# Substitutions in a minibinder against a bacterial HEAT repeat domain-containing protein

Target sequence: MRRAVTEGLRIWTSRDYFKQHPEIAVQLLSKLNDDESEYVRKSVGNALKDISKKHEKLVINELEQWDLSKKTINQVYKYAMKYIQKKGGHAL

Starting binder sequence: NNPLDNPTEAEREEFFDRAARTFLEMAAEAAGVSLSVIEEVERRAKRMGMTAAELFDEFMSRPENASGGPAEFFRRFVAFVEEVEAAQ

Computed backbone of the complex, before any changes:
């Protein structure tokens, strides 16, 4: 049996509401990009990565506004960009 | 091996609660209502032995709730919480 807590925000960002409103999902995740919990920050980054698979420009536009000089936010950014970076640099 | 998949149970629950609260604040602002409405949702959840986040997850599982902007979502969610409490 799958529990929402084991996947964090991914269970919600996979729900129909957020699929129909990806901009709202990105806004929610952005409010949590500097959370005190490392678990939350990693979950935010992975959720943004998942959204970027179908909404690459939306996610890039948000990430470009982030203050990457802050280490916590930079960590989330790196997780969020993994799909886009793999797609753009898919040479092993 | 992915360390993101191994949070403590307390960390997962705290995250779930904060994410739900953060979204509910966004939705209440869009609806033009006081954050005290969210506090009432939390009190009702507590009376039911649940968290607002658990109610939010159950609400999100209903397909009829996929439409509408955040203000409409918020009003429907409050009505859902009242419905669940009344069914006890």
């Amino acid at each position: 049996m799958r529990r929402a807590v084991t996947e964090g925000l991914r269970i919600w960002t996979s729900r129909d509401y957020f699929k129909q409103h990806p901009e709202i999902a990105v806004q929610l995740l952005s409010k949590l990009n500097d959370d005190e919990s490392e678990y939350v920050r990693k979950s935010v980054g992975n959720a943004l990565k998942d959204i970027s698979k179908k909404h690459e420009k939306l996610v890039i536009n948000e990430l470009e506004q982030w203050d990457l000089s802050k280490k916590t936010i930079n960590q989330v950014y790196k997780y969020a960009m993994k799909y886009i970076q793999k797609k753009g640099g898919h040479a092993l | 091996n992915n360390p993101l998949d191994n949070p403590t149970e307390a960390e997962r629950e705290e995250f779930f609660d904060r994410a739900a609260r953060t979204f509910l604040e966004m939705a209440a602002e869009a609806a033009g209502v006081s954050l005290s409405v969210i506090e009432e949702v939390e009190r009702r959840a507590k009376r039911m032995g649940m968290t607002a986040a658990e109610l939010f997850d159950e609400f999100m599982s209903r397909p009829e709730n996929a439409s509408g902007g955040p203000a409409e979502f918020f009003r429907r969610f409050v009505a859902f919480v009242e419905e669940v409490e009344a069914a006890q």

All structures and binding effects here come from computation rather than measurement.

## Mutant 1

What does the binder substitution Glu14Tyr do to affinity for the target?

It raises predicted affinity. On the binder's first helix, Glu14 sits near the like charge of target Glu36. Tyrosine instead hydrogen-bonds to target Asp35 and lies against Ser37 and Val40, so both lost repulsion and added contact probably help. This mutant becomes the working design.

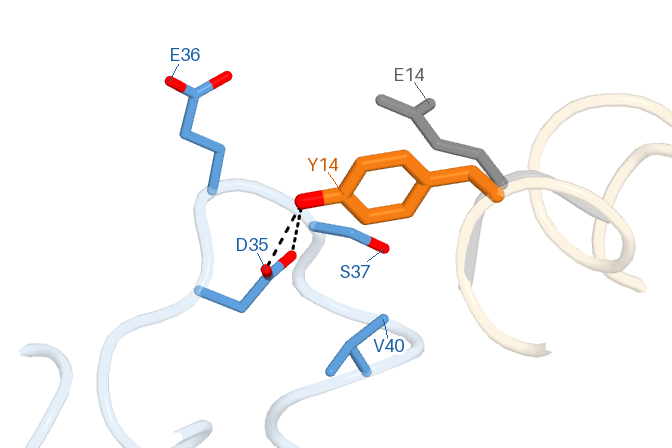
Glu14Tyr beside target Asp35, Glu36, Ser37 and Val40, with the old side chain gray, the new one orange and target residues blue. Only one of the repeated predictions is pictured each time, with dashes for its possible hydrogen bonds; the text goes by what most predictions agree on, which may be fewer bonds.

## Mutant 2

After Phe15Ile + Phe16Val, how well does the binder bind?

Probably about as well as before. Ile15 keeps target Leu9, Tyr39 and Val40 but loses Gly8 and Ser43, while Val16 only grazes target Gly8 and Trp12. Binder Tyr14 loses its hydrogen bond, but a new one from binder Glu11 to target Tyr39 may compensate. Neither substitution is kept.

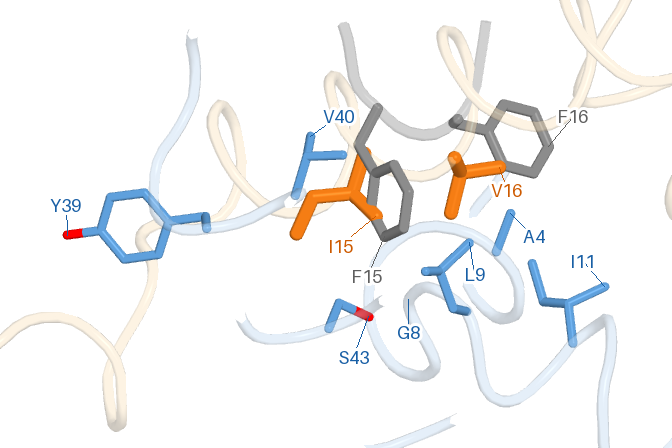
Phe15Ile + Phe16Val with target Gly8, Leu9, Tyr39, Val40 and Ser43.

## Mutant 3

Is binding gained or reduced with Ala19Leu?

Neither; predicted binding is about the same. Binder Ala19, on the first helix, touches target Trp12, and leucine also reaches Leu28 and Leu32. There seems to be room here, but filling it brings no clear benefit, so alanine stays.

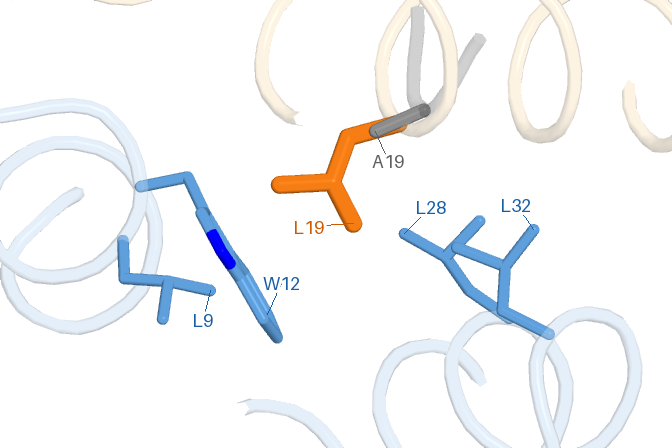
Ala19Leu with target Leu9, Trp12, Leu28 and Leu32.

## Mutant 4

Is Tyr14Asn + Phe23Leu tolerated without loss of affinity?

No, predicted affinity falls sharply. Asn14 keeps none of tyrosine's steady contacts, including the hydrogen bond to target Asp35. Farther along the helix, Leu23 retains target Phe18 and Leu28 and adds Trp12, but loses Tyr17 and Ile24. Either lost ring could be responsible, and the pair is dropped.

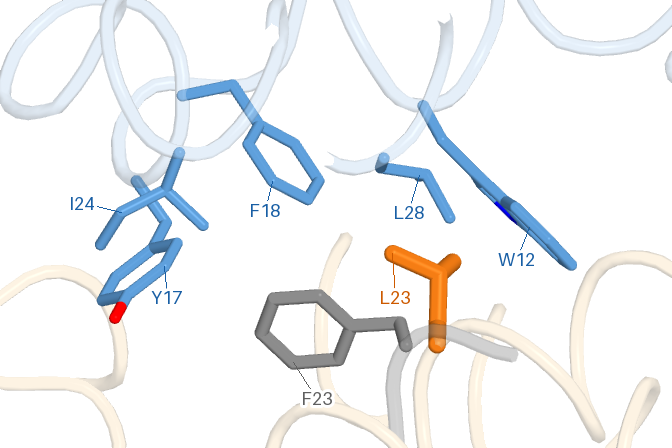
Phe23Leu with target Trp12, Tyr17, Phe18, Ile24 and Leu28.

## Mutant 5

Would Glu11Leu make the binder bind any differently from the working design?

Yes, it is predicted to bind more weakly. Glu11, early in the binder's first helix, only brushes target Tyr39, and leucine likewise skims Tyr39 and Ser37. These faint contacts do not explain the loss. Glutamate stays.

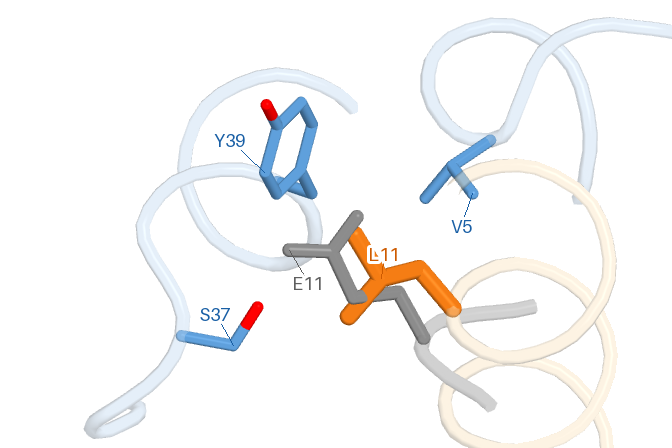
Glu11Leu with target Val5, Ser37 and Tyr39.

## Mutant 6

What does Arg18Met + Ala19Phe do to affinity?

It lowers computed affinity. Met18 touches target Leu32 and Val40 but cannot replace arginine's salt bridge to target Asp35. Phe19 extends beyond target Trp12 to Leu9, Phe18 and Leu28. The missing charge pair is a plausible cause, though the bulky ring could also contribute. Neither substitution is kept.

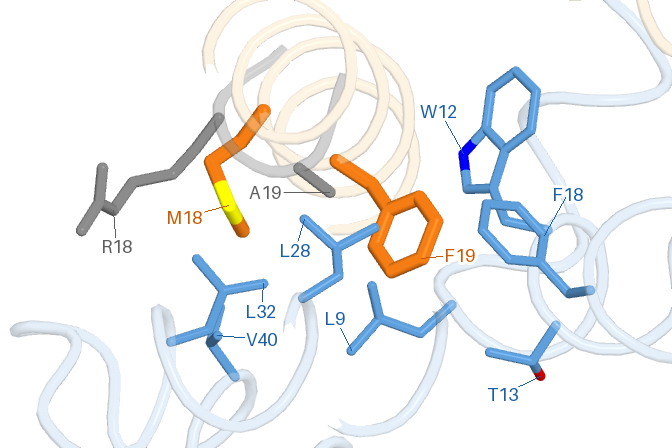
Arg18Met + Ala19Phe with target Leu9, Trp12, Phe18, Leu28, Leu32 and Val40.

## Mutant 7

How well does the binder bind after Phe15Glu?

Probably about as well as before. Glutamate preserves the contacts with target Gly8, Leu9, Tyr39 and Val40, and hydrogen-bonds to Tyr39, Ser43 and the Leu9 backbone. These bonds may offset the cost of placing a charge among nonpolar groups. The working design is unchanged.

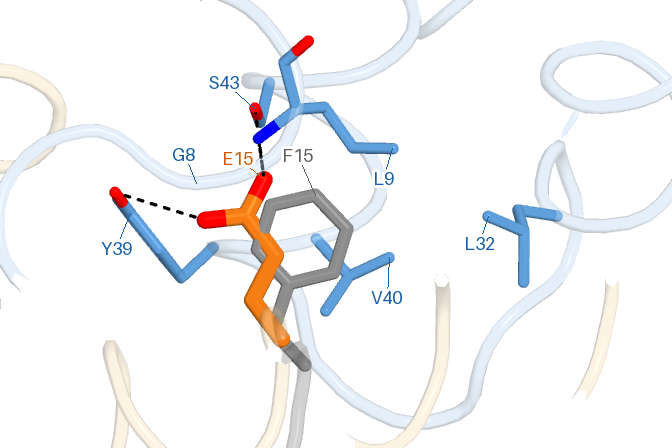
Phe15Glu with target Gly8, Leu9, Tyr39, Val40 and Ser43.

## Mutant 8

Is binding gained or reduced with Phe56Leu?

Gained, according to the prediction. At this position on the binder's third helix, both side chains rest against target Trp12. With leucine, binder Phe16 gains a backbone hydrogen bond to that tryptophan, suggesting that the smaller side chain lets it settle better. Leu56 joins the working design.

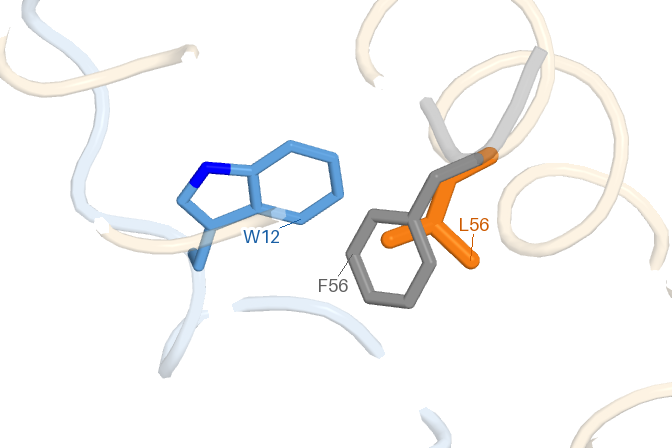
Phe56Leu with target Trp12.

## Mutant 9

Is Thr22Trp tolerated without loss of affinity?

No, the predicted loss is large. Thr22, on the binder's first helix, nestles among target Leu28, Lys31 and Leu32. Tryptophan keeps only Leu32, and binder Tyr14 loses touch with target Ser37. The double ring is probably too big for this site, and threonine stays.

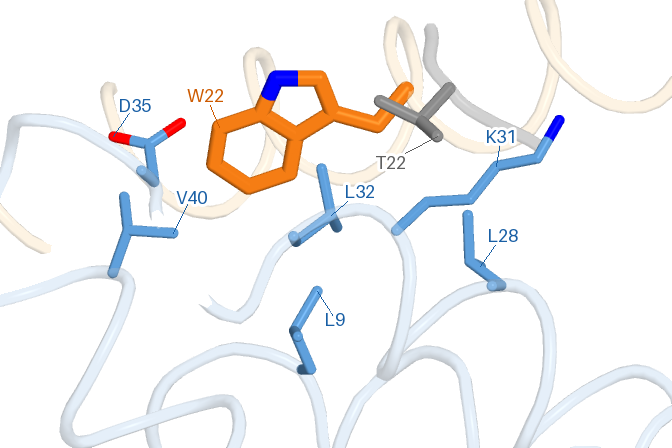
Thr22Trp with target Leu28, Lys31, Leu32 and Asp35.

## Mutant 10

Would Ala53Val change how strongly the working design binds?

Yes, modelled binding weakens. Ala53, on the binder's third helix, lightly touches target Trp12, whereas valine makes no lasting target contact. Binder Phe16 loses its backbone hydrogen bond to Trp12, and binder Glu11 and Thr22 lose target Tyr39 and Leu32, respectively. Extra bulk may shift the fit, so alanine stays.

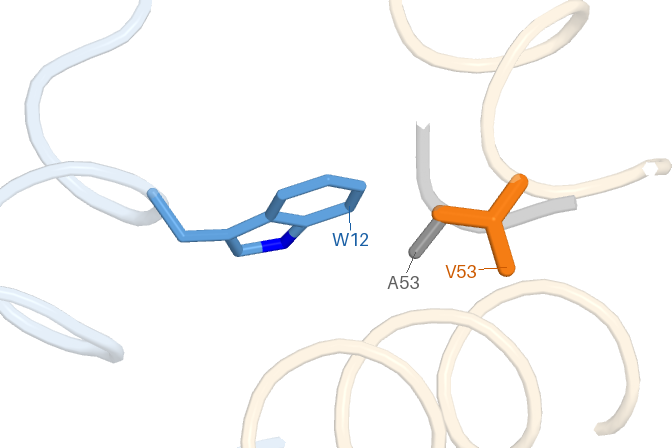
Ala53Val with target Trp12.

## Mutant 11

What does Leu4Trp + Met50Val do to affinity?

It leaves predicted affinity essentially unchanged. Both positions lie in binder loops. Trp4 keeps leucine's contact with target Glu38 and adds Lys42, while neither residue at position 50 steadily meets the target. The extra contact brings no evident net gain, and neither substitution is kept.

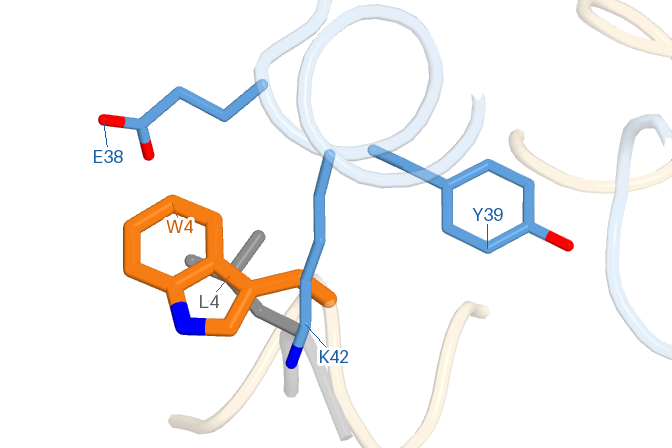
Leu4Trp with target Glu38, Tyr39 and Lys42.

## Mutant 12

After Ser67Met, how well does the binder bind?

It is expected to bind about as well as before. Ser67, in a binder loop, only skims target Tyr17, Gln20 and His21, and methionine finds no steady partner. Elsewhere, binder Phe15 gains target Leu9 while binder Ala19 loses target Trp12. Serine seems to contribute little, but it remains.

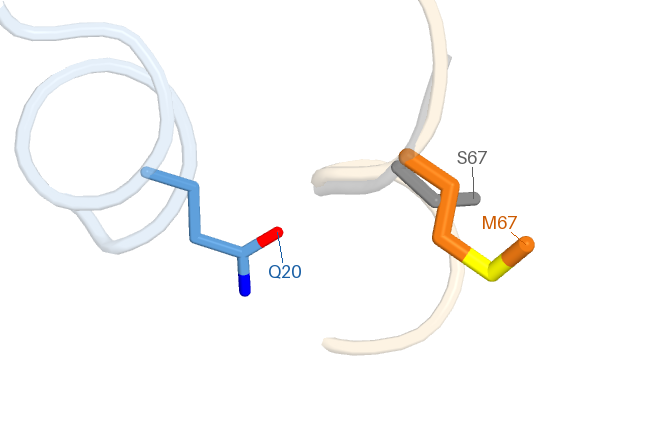
Ser67Met with target Gln20.

## Mutant 13

Is binding gained or reduced with Met50Val + Ala53Met?

Reduced, in the prediction. Neither new side chain holds a target contact. The binder's first helix gains some contacts and loses others, including the backbone hydrogen bond from Phe16 to target Trp12. Ala53Val loses that bond too, which points to bulk at position 53, although this pair does not isolate it. Both substitutions are dropped.

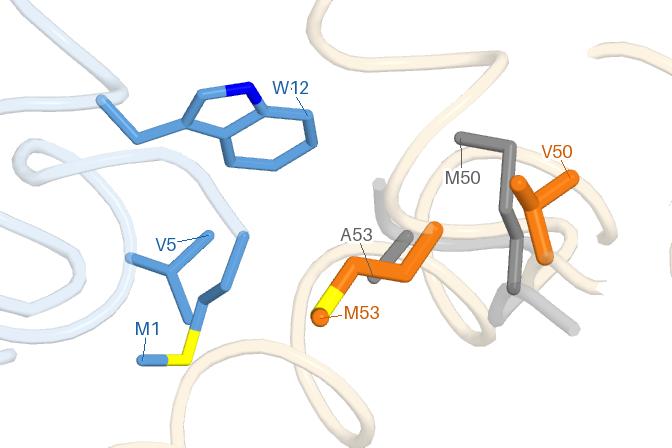
Met50Val + Ala53Met with target Met1, Val5 and Trp12.

## Mutant 14

Is Phe23Val + Ala66Leu tolerated without loss of affinity?

No, computed affinity drops steeply. Binder Phe23 spans target Tyr17, Phe18, Ile24 and Leu28, whereas valine reaches only Leu28. In the binder loop, Leu66 meets target Tyr17 but gives up Asp16 and a backbone hydrogen bond to His21. As in mutant 4, shrinking position 23 is a likely cause, though again it does not change alone. The pair is dropped.

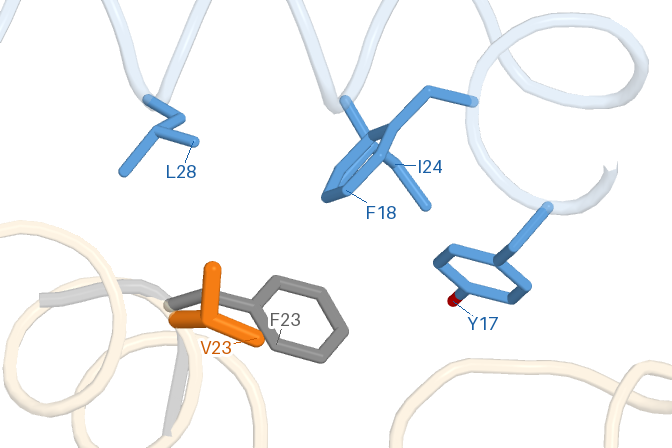
Phe23Val with target Tyr17, Phe18, Ile24 and Leu28.

## Mutant 15

Would Phe15Ala + Gly68Leu make the binder bind any differently from the working design?

Yes, it is predicted to bind more strongly. Ala15 keeps target Tyr39 but lets go of Val40 and Ser43. In the binder loop, Leu68 retains glycine's backbone hydrogen bond to target His21 and adds one to Tyr17. Replacing flexible glycine may steady the loop, but neither substitution can be credited alone. Both enter the working design.

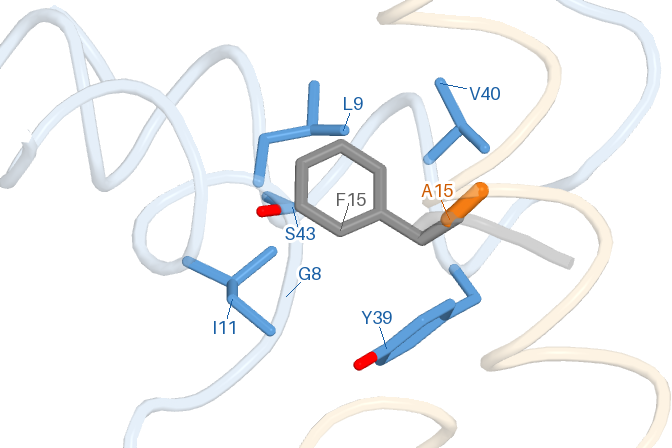
Phe15Ala with target Tyr39, Val40 and Ser43.

## Mutant 16

What does Asp57Asn + Leu68Val do to affinity?

Predicted affinity stays about the same. On the binder's third helix, Asn57 still touches target Trp12 and replaces the salt bridge to target Arg15 with a hydrogen bond. Val68 preserves the backbone bonds to target Tyr17 and His21. Keeping the same partners probably explains the tolerance. Neither substitution is adopted.

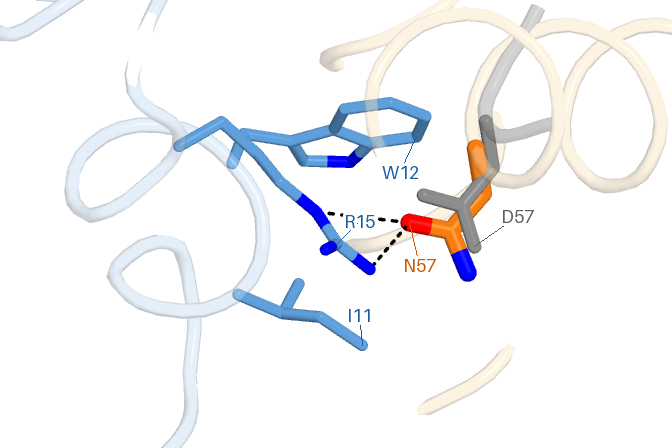
Asp57Asn with target Ile11, Trp12 and Arg15.

## Mutant 17

How well does the binder bind after Pro3Glu?

Probably much as before. Pro3, in the binder's opening loop, leans on target Tyr39, while glutamate makes no stable contact. That interaction appears dispensable, and the working design stands.

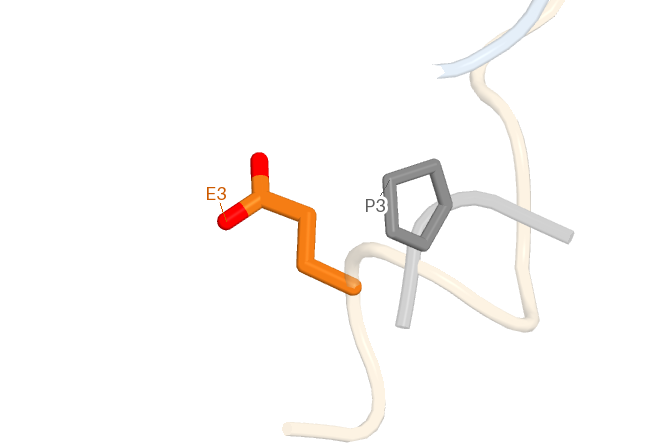
Pro3Glu, with the old binder laid onto the new pose and no target residue near enough to draw.

## What the target wants from a binder

Mutant 15 is the best design overall. It carries Glu14Tyr + Phe15Ala + Phe56Leu + Gly68Leu and is predicted to bind far better than the start, with a confidently modelled interface.

Its sequence: NNPLDNPTEAEREYAFDRAARTFLEMAAEAAGVSLSVIEEVERRAKRMGMTAAELLDEFMSRPENASLGPAEFFRRFVAFVEEVEAAQ

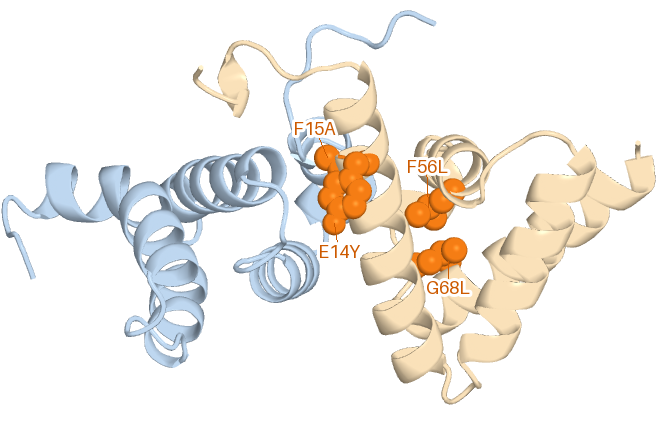
The final complex, with the target pale blue, the binder pale orange and side chains that differ from the start as orange spheres.

On the binder's first helix, the predictions favor tyrosine at 14 and probably arginine at 18, both facing target Asp35. They also favor compact threonine at 22 and, judging from paired substitutions, phenylalanine at 23 against the target's hydrophobic Tyr17, Phe18, Ile24 and Leu28. Binder position 15 accepts varied side chains, and 19 takes alanine or leucine.

Around target Trp12, the binder does best with leucine at 56 and alanine at 53, while aspartate or asparagine at 57 can engage target Arg15. Leucine or valine at binder position 68 supports backbone hydrogen bonds to target Tyr17 and His21.

The predictions argue against a negative charge at binder position 14, added bulk at 22 or 53, leucine at 11 and, less certainly, a smaller side chain at 23. Extra contact alone does not reliably improve predicted binding.